Nanobody variants against a DUF86 domain-containing protein

The surface this nanobody covers is a helical face and a neighbouring loop on a DUF86 domain-containing protein from Comamonadaceae. The structures and binding effects described here may be plausible, but all are computed rather than measured.

Target sequence: MLSRMQCDIVRECAGAVAVLTRELEDEGELFASPNTLRDVEAHLLAAAQTLAHLSPALQTRLGWIDWRGWEALRGALEADRRPRRDEVWYAVRALLPATVHLIEQLRRVEPVWFEIAY

Starting nanobody: EVQLVESGGGLVQPGGSLRLSCAASGFSLDDNSIIGWVRRAPGKGEELVARIWIGFKRTYYADSVKGRFTISADISKNTAYLQMNSLRVEDTAVYYCARAVYEIGGPPTPIIWGQGTLVTVSS

The predicted pose of the binder on its target:
């Protein structure tokens, strides 16, 4: 149950980021849009924090995910470190969508990781 | 007819080098591709040795191979590579190439696996 709920949160963050960024033509538009950037970063931080609490066994099974990228992003956002433009753009364009794809593929192939225990 | 074909395995002495190739056919390696090398030694489970997120050139290496192995991709040749230096007996395994792809907002696609190539490191 916990891993399913955690992964649903990450998918919802990815959906929100996709909506916020779908009309952007390049990264410059994102970083010139303070309200959009703040909302994007909020969703990225929520996803990063949720992913950090996945069980070690599940993280190992999802070894293709760029876990170092998530750790770096979470640290930068929590500490408000600057500059972080490259980390944020990488997360919007690749890290977050690929993470969701990899999680959803595992859910289809090995659903036991996401079964509810009673 | 979608496939990945590994080559370059063989017998090598400790301290030697090998370069594995992973040629894609029936599809293109592109910027949204993730290529991984996974090995399986006798009596052991799978180990993700290295992987590369091609578009951002983000690499990962297992601690056991870090500093000795290098993953790369050449989109123009539709091929990924694993350069293995300073080989050790414990690197003996069948090495599999695999590809995942992602799209923003797209459905998950199955990982494509190669057939594997044997690497034997022994004196």
């Amino acid at each position: 149950m916990l891993s399913r709920m955690q992964c649903d949160i990450v998918r919802e963050c990815a959906g929100a980021v996709a909506v916020l960024t779908r009309e952007l033509e390049d990264e410059g538009e994102l970083f010139a849009s303070p309200n959009t950037l703040r909302d994007v970063e909020a969703h990225l931080l929520a996803a990063a924090q949720t992913l950090a609490h996945l069980s070690p066994a599940l993280q190992t099974r999802l070894g293709w995910i760029d876990w170092r990228g998530w750790e770096a992003l979470r640290g930068a956002l929590e500490a408000d470190r600057r500059p972080r433009r490259d980390e944020v753009w990488y997360a919007v364009r690749a890290l977050l969508p690929a993470t969701v794809h990899l999680i959803e593929q595992l859910r289809r192939v090995e659903p036991v990781w996401f079964e509810i225990a009673y | 007819e979608v496939q990945l074909v590994e080559s370059g395995g063989g017998l090598v002495q400790p301290g030697g080098s090998l370069r594995l190739s992973c040629a894609a056919s029936g599809f293109s390696l592109d910027d949204n591709s993730i290529i991984g090398w996974v090995r399986r030694a006798p009596g052991k489970g799978e180990e993700l040795v290295a992987r590369i997120w091609i578009g951002f050139k983000r690499t990962y290496y297992a601690d056991s191979v870090k500093g000795r192995f290098t993953i790369s991709a050449d989109i123009s040749k539709n091929t990924a590579y694993l350069q293995m230096n300073s080989l050790r007996v414990e690197d003996t395994a069948v090495y599999y190439c695999a590809r995942a792809v992602y799209e923003i907002g797209g459905p998950p696609t199955p990982i494509i696996w190669g057939q594997g190539t044997l690497v034997t490191v022994s004196s």

Numbering runs sequentially along each chain, without an antibody scheme. The target's loop spans G63 to D66, and most of the helical face lies between D86 and R108. Each trial makes one replacement in the template, meaning the best design so far, and is judged against it.

The first trial is R99→E in CDR3, where the arginine only grazes target W64. With this replacement, the binder is predicted to bind far less tightly. The variant cannot be placed reliably on the target. So marginal a contact does not explain the loss, though reversing the charge may unsettle CDR3.

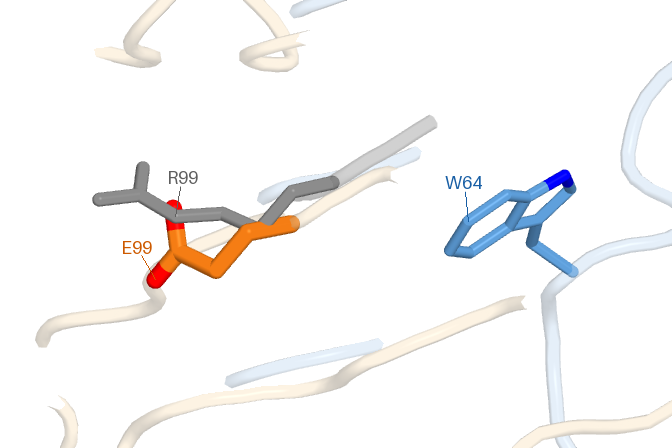
R99→E beside target W64, with the old side chain in gray, the new one in orange and the target in blue. Each close-up shows one of several predicted models, with close polar atoms joined by dashes; the text counts only contacts that most of the models share.

In CDR1, I34→L changes an isoleucine that rests against target W64. The variant's predicted engagement with the target fades, and its binding position is uncertain. Leucine is just as large and nonpolar but branches farther from the backbone, so shape probably matters here.

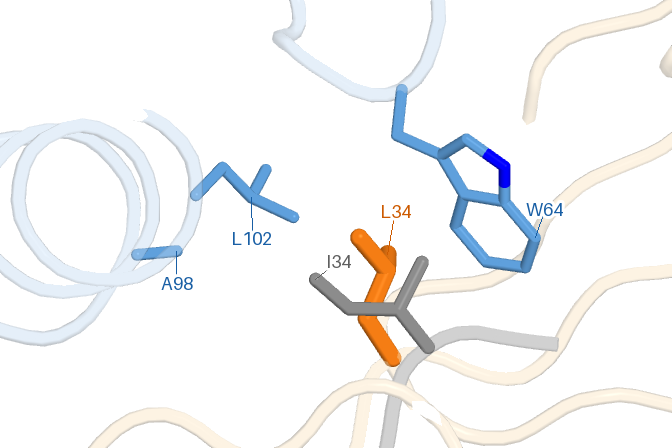
I34→L with target W64, A98 and L102.

R51→K replaces a CDR2 arginine that hydrogen bonds to the backbone of target W64. If it is applied, binding is expected to go down sharply. No dependable complex emerges. Lysine keeps the charge, which suggests that the site needs arginine's reach or its flat array of hydrogen bond donors.

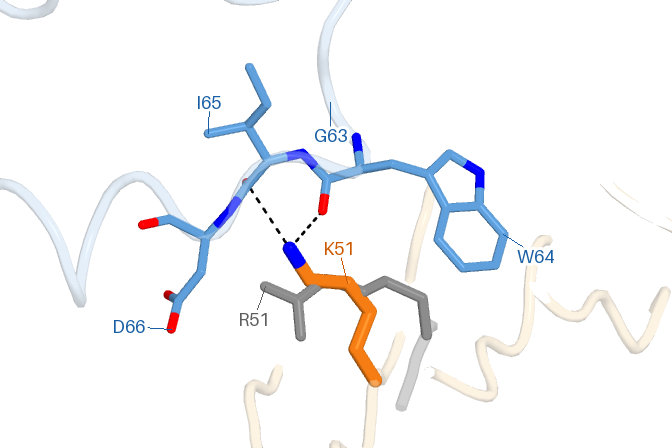
R51→K and the target loop from G63 to D66.

Also in CDR2, F56→R exchanges a ring that lies against target Y90, R93 and A94. With arginine there, the modelled binder holds the target far less tightly and has no well-defined placement. The likely cost is lost nonpolar packing, perhaps compounded by a positive charge near target R93.

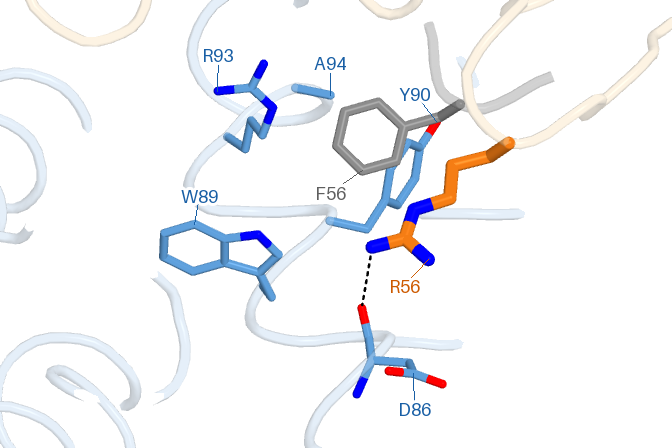
F56→R among target W89, Y90, R93 and A94.

Y102→L alters the CDR3 tyrosine that covers target A94, P97, A98 and H101. Computed engagement falls away steeply, leaving no trustworthy picture of the new contacts. The alanines and proline offer a shallow nonpolar patch, which a broad ring plausibly covers better than leucine can.

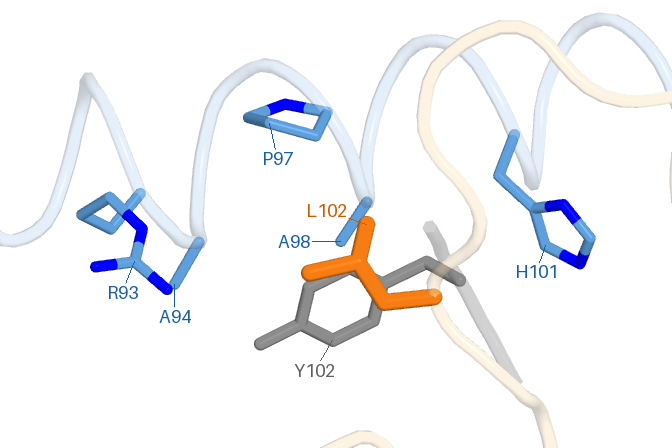
Y102→L with target A94, P97, A98 and H101.

Y102→M puts a flexible chain in place of the same tyrosine, over the same patch. If methionine is used, binding is predicted to drop a long way, and again the complex is poorly defined. Being hydrophobic and adaptable is apparently no substitute for tyrosine's shape.

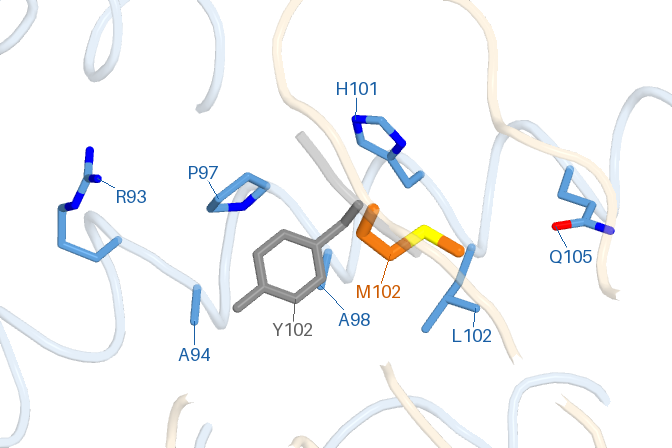
Y102→M laid onto the template's pose, near target A94, P97, A98 and H101.

Farther along CDR3, I111→S replaces an isoleucine that just brushes target Q105. With serine, the binder is expected to bind much less tightly, and it cannot be positioned with confidence. The direct contact hardly accounts for this; the isoleucine may instead help hold CDR3 in shape.

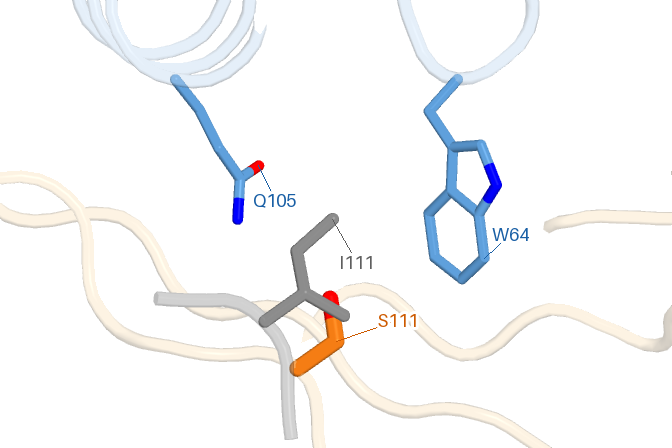
I111→S with target W64 and Q105.

A98→K introduces a long, charged side chain at the base of CDR3, where the alanine touches target W64. The variant's modelled engagement probably fades, although the result carries some doubt. The lysine still meets W64, while binder I104 loses its contact with target R93. Making room for the lysine may shift CDR3.

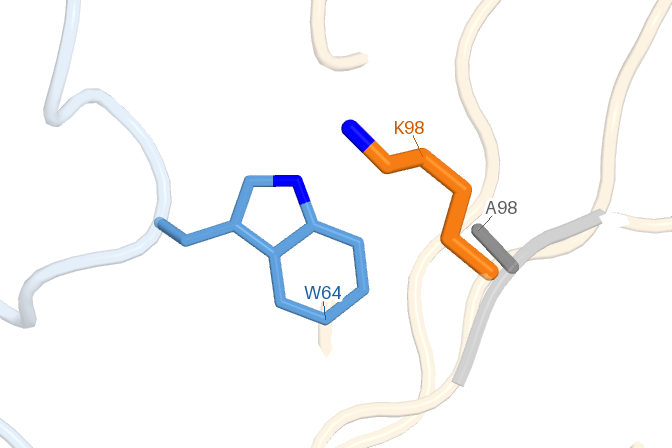
A98→K beside target W64.

P108→V changes a CDR3 proline that sits against target E104. If valine goes in, binding is predicted to rise greatly, and this variant becomes the template. The valine keeps E104 and also reaches target H101 and Q105. Elsewhere, binder R51 gains a hydrogen bond to the backbone of target I65, and binder R58 settles against target D66. Removing proline's backbone constraint probably lets CDR3 lie more fully along the helix, with valine supplying the packing.

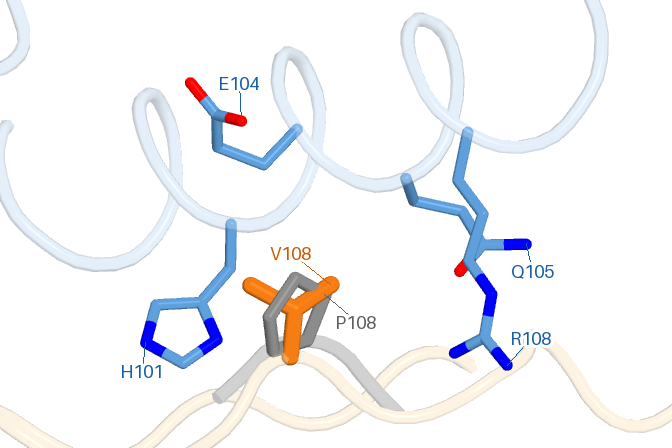
P108→V with target H101, E104, Q105 and R108.

F56→L returns to the phenylalanine that contacts target Y90, R93 and A94. With leucine, the binder is computed to bind far less tightly than the template, and no reliable arrangement is found. Since a nonpolar replacement suffers as well as a charged one, the aromatic ring itself seems important.

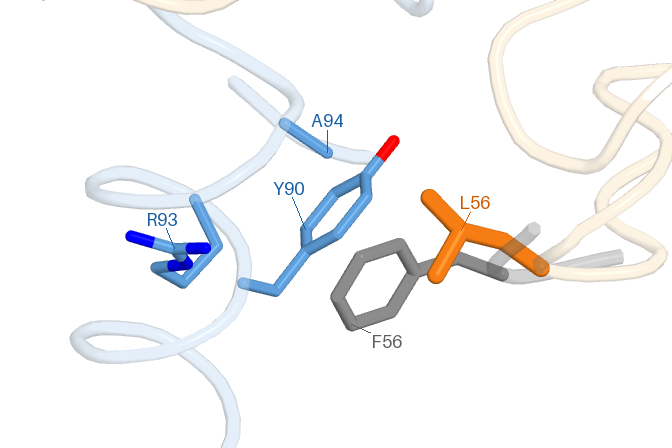
F56→L with target Y90, R93 and A94.

V101→H replaces a CDR3 valine in glancing contact with the target's H101, which happens to share its number. Predicted engagement intensifies, and the histidine joins V108 in the template. It too makes only marginal contact with the target histidine, so direct packing does not explain the gain. An effect on the conformation of CDR3 is possible.

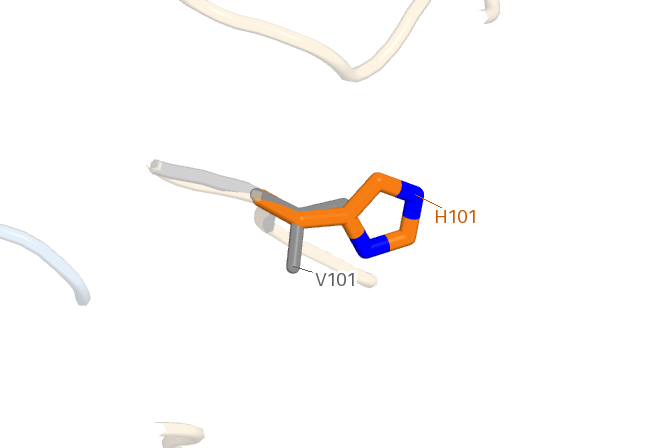
V101→H, with no target residue near enough to be drawn.

W53→Y changes a CDR2 tryptophan that hydrogen bonds to the backbone of target W64 and lies among target I65, D66, Y90, L95 and A98. If tyrosine takes its place, binding is expected to go up, and the replacement is carried forward. The tyrosine touches D66, Y90 and A98 and hydrogen bonds to the target backbone at both W64 and D66. Binder R51 now leans on D66 and loses its bond to I65, while binder R58 gives up its packing and salt bridge with D66. A hydroxyl can both donate and accept hydrogen bonds, which may suit this loop better than tryptophan's extra bulk.

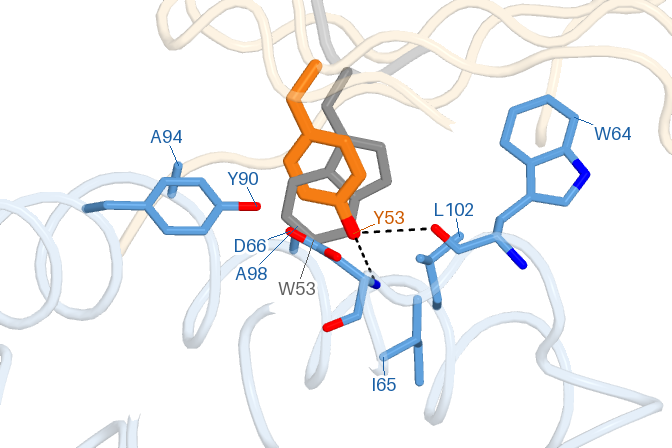
W53→Y among target W64, I65, D66, Y90 and A98.

Y53→K replaces that tyrosine, which links the target's loop backbone to Y90 and A98 on its helix. With lysine, the binder is predicted to bind far less tightly. The new side chain touches only Y90, and the hydrogen bonds from this position are gone. Binder R58 recovers its salt bridge with target D66, but that seems poor compensation for the ring and hydroxyl.

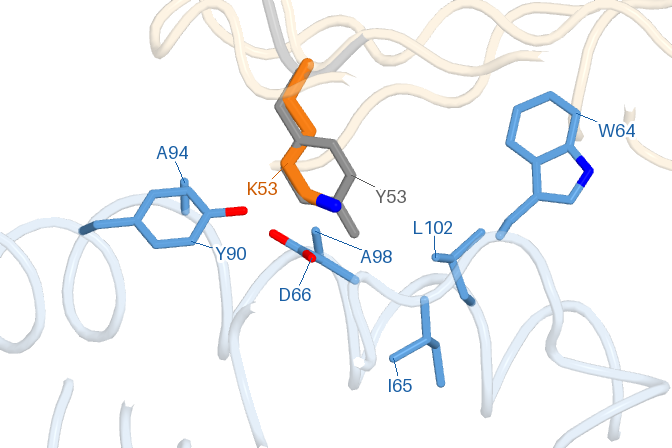
Y53→K among target W64, I65, D66, Y90 and A98.

Y102→I revisits the CDR3 tyrosine lying over target A94, P97, A98 and H101. The variant's computed engagement weakens greatly. Isoleucine retains the rest of the patch but misses A94, and the backbone of binder H101 loses a hydrogen bond that it makes to target H101 in the current template. Together with leucine and methionine, this suggests that aliphatic side chains cannot cover the patch as tyrosine does.

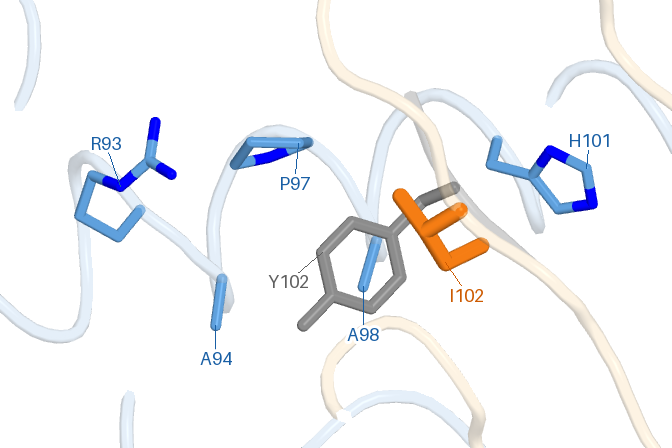
Y102→I with target A94, P97, A98 and H101.

A100→F puts a large ring in place of a CDR3 alanine that abuts target W64. If it is applied, modelled binding goes down steeply, with no dependable placement of the nanobody. The alanine probably occupies a space too tight for phenylalanine.

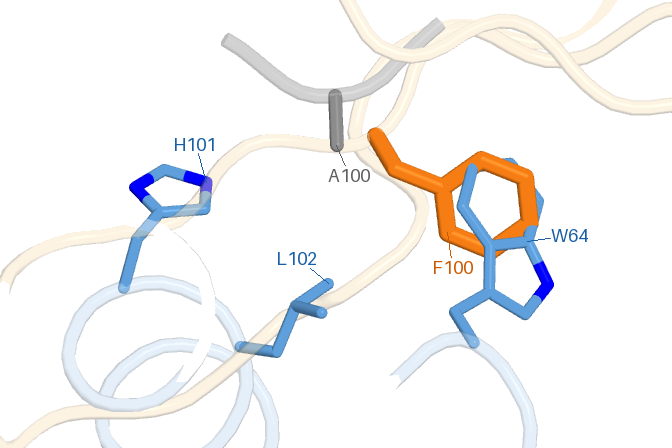
A100→F laid onto the template's pose, near target W64, H101 and L102.

The best design of the series carries P108→V, V101→H and W53→Y. It is predicted to bind far better than the starting nanobody, and its interface is modelled with confidence.

Final nanobody: EVQLVESGGGLVQPGGSLRLSCAASGFSLDDNSIIGWVRRAPGKGEELVARIYIGFKRTYYADSVKGRFTISADISKNTAYLQMNSLRVEDTAVYYCARAHYEIGGPVTPIIWGQGTLVTVSS

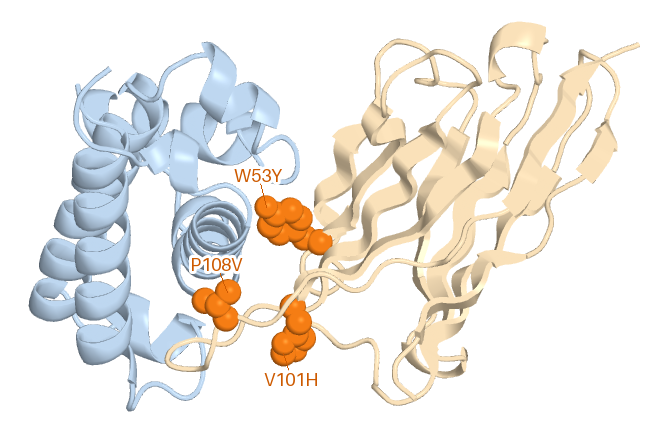
The whole final complex, with the target in pale blue, the binder in pale orange and the side chains that differ from the start as orange spheres.

At the target's loop, the predictions favor a binder that surrounds W64 closely and hydrogen bonds to the nearby backbone. On the nanobody, that means isoleucine at 34, a small residue at 100 and probably at 98, arginine at 51 and tyrosine at 53. In the final model, binder R51 also forms a salt bridge with target D66.

Along the helix, they favor aromatic rings at binder positions 56 and 102, with phenylalanine over target W89, Y90, R93 and A94, and tyrosine over target A94, P97, A98 and H101. Valine is preferred to proline at binder 108, where it extends the interface to target Q105 and R108, and histidine is preferred to valine at binder 101. The predictions argue against trading the rings for aliphatic or charged side chains, substituting lysine for binder R51, or crowding target W64. They also favor keeping binder R99 and I111, since light contact with the target does not make a residue safe to replace.